# A minibinder against dTTP/UTP pyrophosphatase

The starting design was a 64-residue minibinder that set a helix and a strand against the dTTP/UTP pyrophosphatase of *Alkaliphilus metalliredigens*. All structures and changes in binding described here were computed, not measured.

Target: MERLILASNSPRRKEILQNLHVKFDIIVSDVDEVFNEKDHPAKIVETLAYLKAEDVANRIDRDAIIIGADTIVVKNGIIGKPKNKQDARDILRTLSGDVHEVITGIVVLDTSSGYTVIDHVVTEVYMKKITDEEIERYIATGEPMDKAGAYGIQGRAAVFVEKIVGDYYNVVGLPICKLGEVLHKHFHINLL

Starting binder: MAKLTKEEKEALHEIRMFLIESGAYAVKMDDGGGLIAERIEKEEDKKKFEKLAEKLKKLIEKRR

Structure prediction before any mutation:
Amino acid sequence: MERLILASNSPRRKEILQNLHVKFDIIVSDVDEVFNEKDHPAKIVETLAYLKAEDVANRIDRDAIIIGADTIVVKNGIIGKPKNKQDARDILRTLSGDVHEVITGIVVLDTSSGYTVIDHVVTEVYMKKITDEEIERYIATGEPMDKAGAYGIQGRAAVFVEKIVGDYYNVVGLPICKLGEVLHKHFHINLL
Amino acid sequence: MAKLTKEEKEALHEIRMFLIESGAYAVKMDDGGGLIAERIEKEEDKKKFEKLAEKLKKLIEKRR
């Protein structure tokens, strides 16, 4: 059993940590992800990240450092996962040719002491003007349907992103630079 | 957390939810068993945090 636990079933977050060759366990949270859309986006992602970490902390009976995370897309409000293909079209048209934010909340929680760090990271994403034909071809891949904002930057939507301002890995779903700083400074864990 | 009672876990949950509400960055335990939160700026929020922290401290002291 490893000291670090990722409280997430996100394959993208798992892959980021695996690529650093860090030893960690995955324990999937069982938390309803309900939030008030009127709350500030940063508070929403911090709350959801915390609830995932807390759920895992309450289910284990050993000392561990638990990492919770939650990622949202924001443009004039929170843009969730598309409800259907038409919603995916509407979302992609909204993001096309413009800038939006990706915000990830992170929580790091020590089960032995209760020591807790809560933070969020914002990255701006600039998309090219996307044609309707490109939208249809992207939707046909199936990639949009399980992703906030109807796209994933690591996948086939890479051809839509002109530039980012901020942490790339934050857009993927885990702001590894900030997480590494928190783990080092507060928990004496080095990712590198 | 395996060491905390149900009441202590509930008190700690309340503290952590308050950290988010107030915009605080972290909570840690000081040498005397008290809690310190970073970046609570409003005086009313500091007072609320102190009440929550004292509740947890009293619960822990009760089981010594």

On the binder's first helix, I20 nestled among target K43, E46, T47, Y50 and I118, with M17 alongside, while H13 and R16 supplied hydrogen bonds. On its first strand, Y25 and V27 paired backbone to backbone with target I118 and T116. Each swap was made in the template, meaning the best binder so far.

## Design 1: K28V

Set against the template, K28V was predicted to bind worse. The long lysine on the binder's strand had rested on target Y115, whereas the short valine met G114. Binder M29 took up the contact with Y115, but the helix lost contacts with target T47, Y50 and I118, so the cost may have spread beyond the strand.

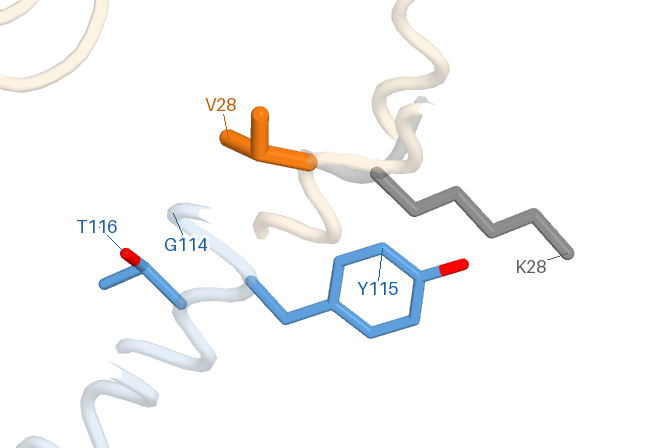
K28V beside target G114, Y115 and T116, with the old side chain gray, the new one orange and target residues blue. Throughout, dashed lines are the polar contacts of just the one model drawn; the discussion ignores those that don't recur across predictions.

## Design 2: I20W

The computed verdict on I20W was a large loss. Isoleucine had fitted between the target's helix and its strand residue I118; with tryptophan, the binder could not be placed reliably. The double ring was probably too bulky for that space.

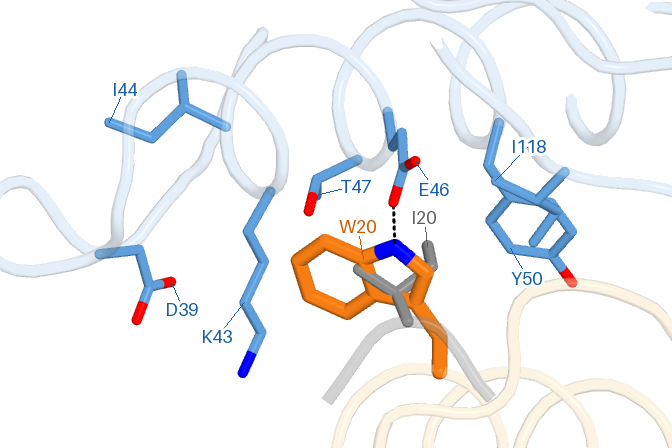
I20W among target K43, E46, T47, Y50 and I118.

## Design 3: A2V, M17E, I20K

Were A2V, M17E and I20K made, recognition of the target was expected to deteriorate sharply. Binder A2 had no stable partner, but M17 and I20 had both covered target T47 and Y50. No dependable binding arrangement emerged. Burying charges there was a plausible cause, though no swap was isolated.

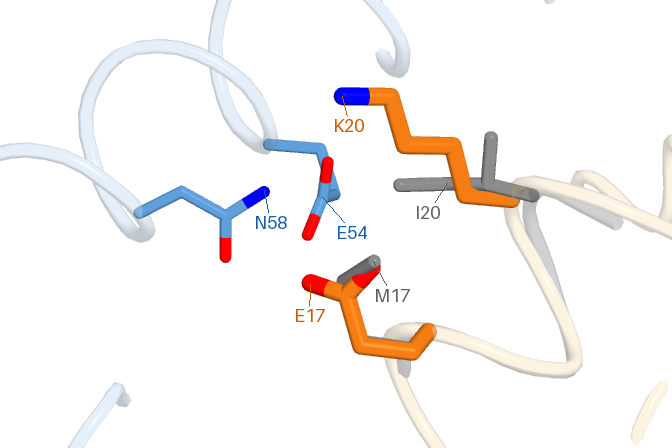
I20K and M17E with target E54 and N58, the old binder overlaid on the new pose.

## Design 4: K3R, G23N, V27L

The modelled interface with K3R, G23N and V27L was better than the template's. At two previously unengaged loop positions, R3 formed a salt bridge with target D61 and N23 grazed target K43. L27 kept valine's backbone hydrogen bond to target T116. The credit could not be divided, and all three swaps entered the template.

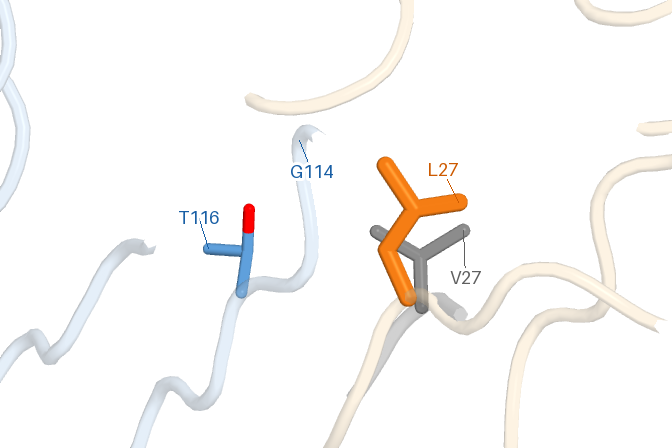
V27L near target G114 and T116.

## Design 5: M1V, L27V

With M1V and L27V applied, predicted binding was reduced. In the template, binder M1 had bonded to the backbone of target S112 and leaned on S113 and G114; valine made no lasting contact. Binder position 27 kept its backbone bond to target T116. Releasing the target loop may have mattered, but so may losing leucine.

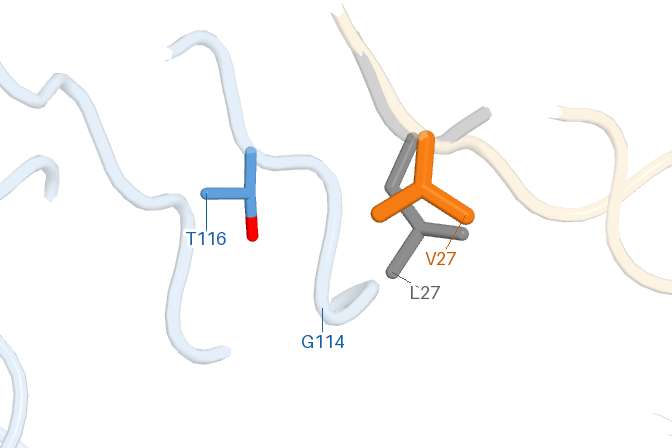
L27V alongside target G114 and T116.

## Design 6: K28P

Compared with the template, K28P was predicted to be worse. Proline still touched target Y115, as lysine had, but binder R16 lost its hydrogen bond to target G114, and M17 and L19 lost target T47 and I118, respectively. Proline's constrained backbone suits strands poorly and may have shifted how the binder sat.

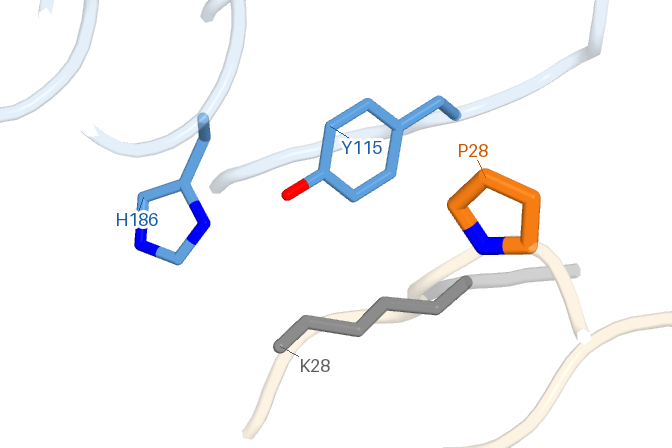
K28P with target Y115 and H186.

## Design 7: R3K, M17Q, L27V

For R3K, M17Q and L27V, the prediction was a heavy loss. The binder's position became uncertain, where previously R3 had paired with target D61, M17 had covered T47 and Y50, and L27 had bonded to T116. Two swaps merely restored starting residues, so suspicion fell on polar glutamine replacing hydrophobic methionine, without proof.

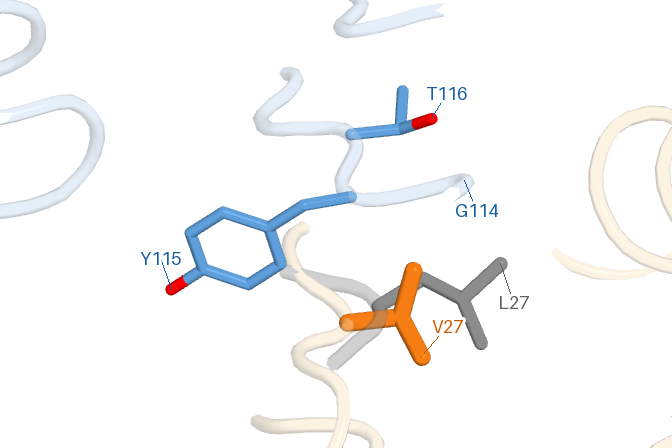
L27V near target G114, Y115 and T116.

## Design 8: I20Q, K28F

Making I20Q and K28F was expected to impair recognition severely. Binder I20 had occupied the patch around target Y50 and I118, and K28 had lain on Y115; the variant found no convincing fit. Glutamine's amide may have suited the patch poorly, although this pair alone could not separate the effects.

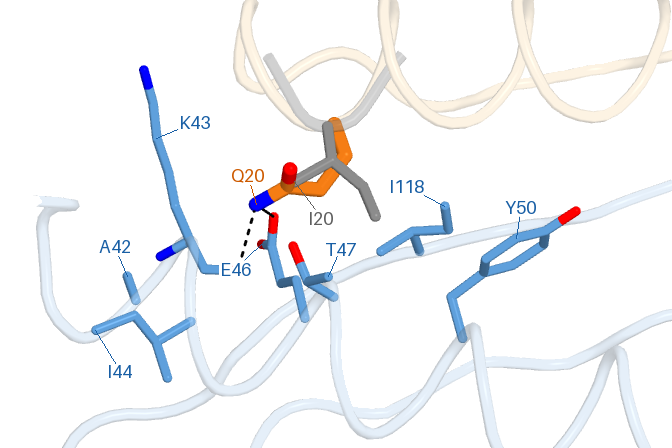
I20Q among target K43, E46, T47, Y50 and I118.

## Design 9: L4F

The computed interface with L4F was better than that of the template. Leucine in the binder's opening loop had lacked a consistent partner, whereas phenylalanine lay against target S113 and G114. A flat ring plausibly suited the backbone that such small residues leave exposed. Binder M1 also gained contacts with target A57 and T111, and L4F was carried forward.

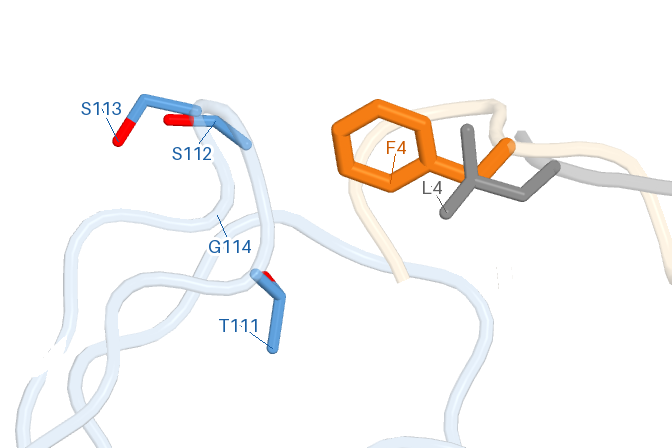
L4F beside target T111, S112, S113 and G114.

## Design 10: K9S

With K9S in place, predicted binding was roughly maintained. Either side chain at this helix position only brushed target N58, suggesting that the lysine contributed little. The template kept K9.

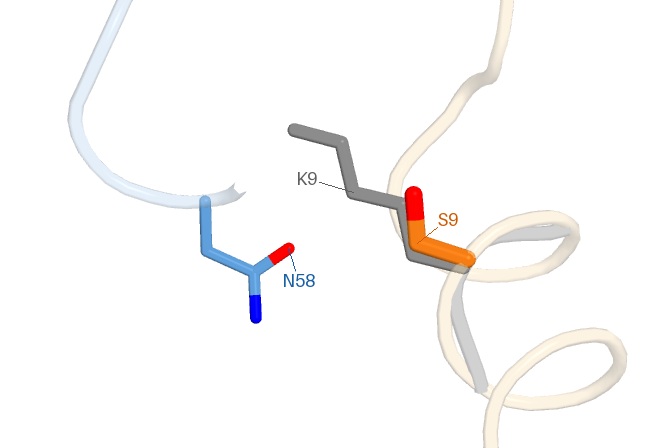
K9S near target N58.

## Design 11: M29I, D31E

Against the template, M29I with D31E was computed to be about equivalent. On the binder's strand, isoleucine skimmed target S113 where methionine had held no regular contact, and loop position 31 stayed unengaged. Binder M1 traded target A57 and T111 for N58 and L109. The template was unchanged.

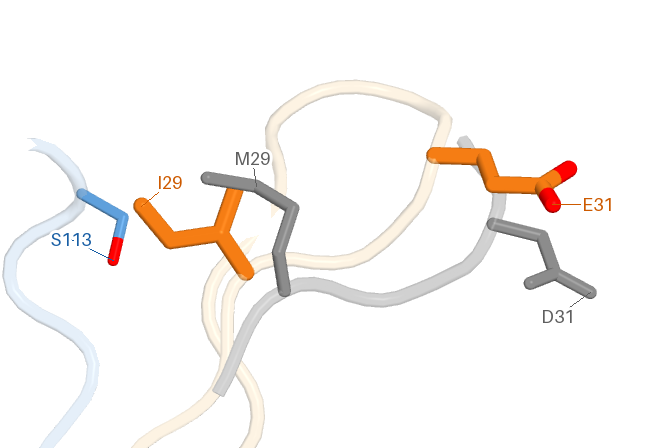
M29I and D31E with target S113.

## Design 12: A24G, D31E

The predicted verdict on A24G and D31E was a slight gain. Binder loop position 24 still only grazed target I118, and position 31 still had no partner. Elsewhere, binder R39 gained a salt bridge with target D119. Glycine's flexibility may have allowed this, but contacts at the swapped positions did not explain the result. Both swaps joined the template.

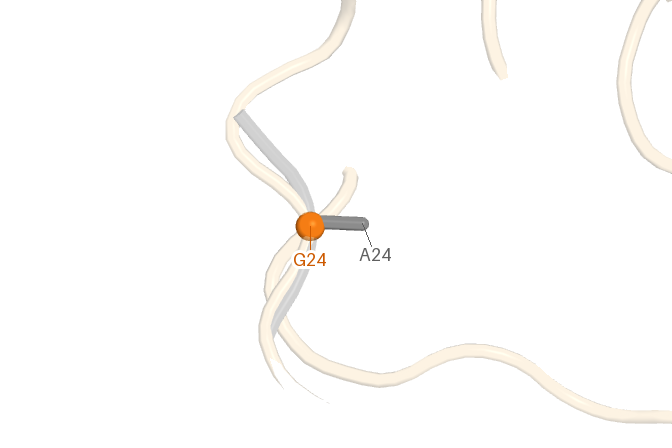
A24G, with no target residue close enough to be drawn.

## Design 13: H13N, K28F

Were H13N and K28F made, recognition was expected to continue largely unaltered. Asparagine kept histidine's hydrogen bond to target Y50 and still touched E54, though without bonding to it. Phenylalanine lay on target Y115 as lysine had, and its apparent tolerance pointed to I20Q as the likelier problem in design 8. Neither swap was kept.

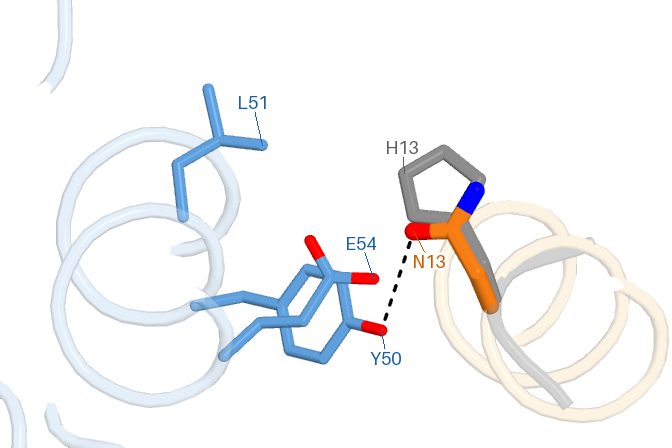
H13N facing target Y50, L51 and E54.

## Design 14: F4V, H13K

The modelled interface with F4V and H13K was worse than the template's. Valine gave up the ring's contacts with target S113 and G114. K13 replaced histidine's hydrogen bonds with a salt bridge to target E54 and pressed on Y50, which binder I20 no longer touched. Either swap could have been responsible, and the template stood.

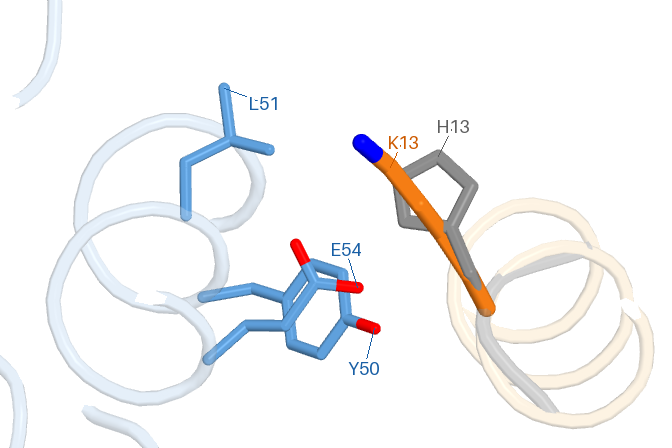
H13K facing target Y50, L51 and E54.

## The resulting binder

Design 12 was the best overall, carrying K3R, L4F, G23N, A24G, V27L and D31E. It was predicted to bind far better than the start, with moderate confidence in the modelled interface.

Final binder: MARFTKEEKEALHEIRMFLIESNGYALKMDEGGGLIAERIEKEEDKKKFEKLAEKLKKLIEKRR

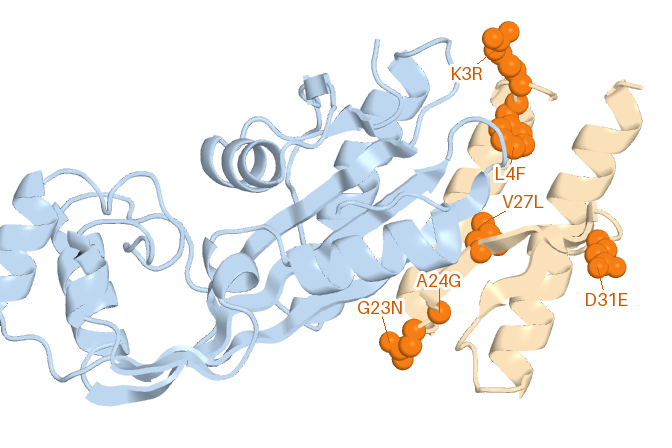
The final complex, with the target pale blue, the binder pale orange and side chains that differ from the start as orange spheres.

## What the predictions favored

The predictions favored a binder helix with moderately sized hydrophobic side chains, M17 and I20, over target T47 and Y50. Every design that put tryptophan, a charge or an amide at either position fared far worse. Around them, binder H13 hydrogen-bonded to target Y50 and E54, and R16 to G114 and T116.

The binder's strand paired with target I118 and T116 through Y25 and L27. Binder position 28 appeared to need a long or aromatic side chain against target Y115, with valine and proline best avoided. At the rim, the favored binder paired R39 with target D119 and laid an aromatic ring, F4, across target S113 and G114.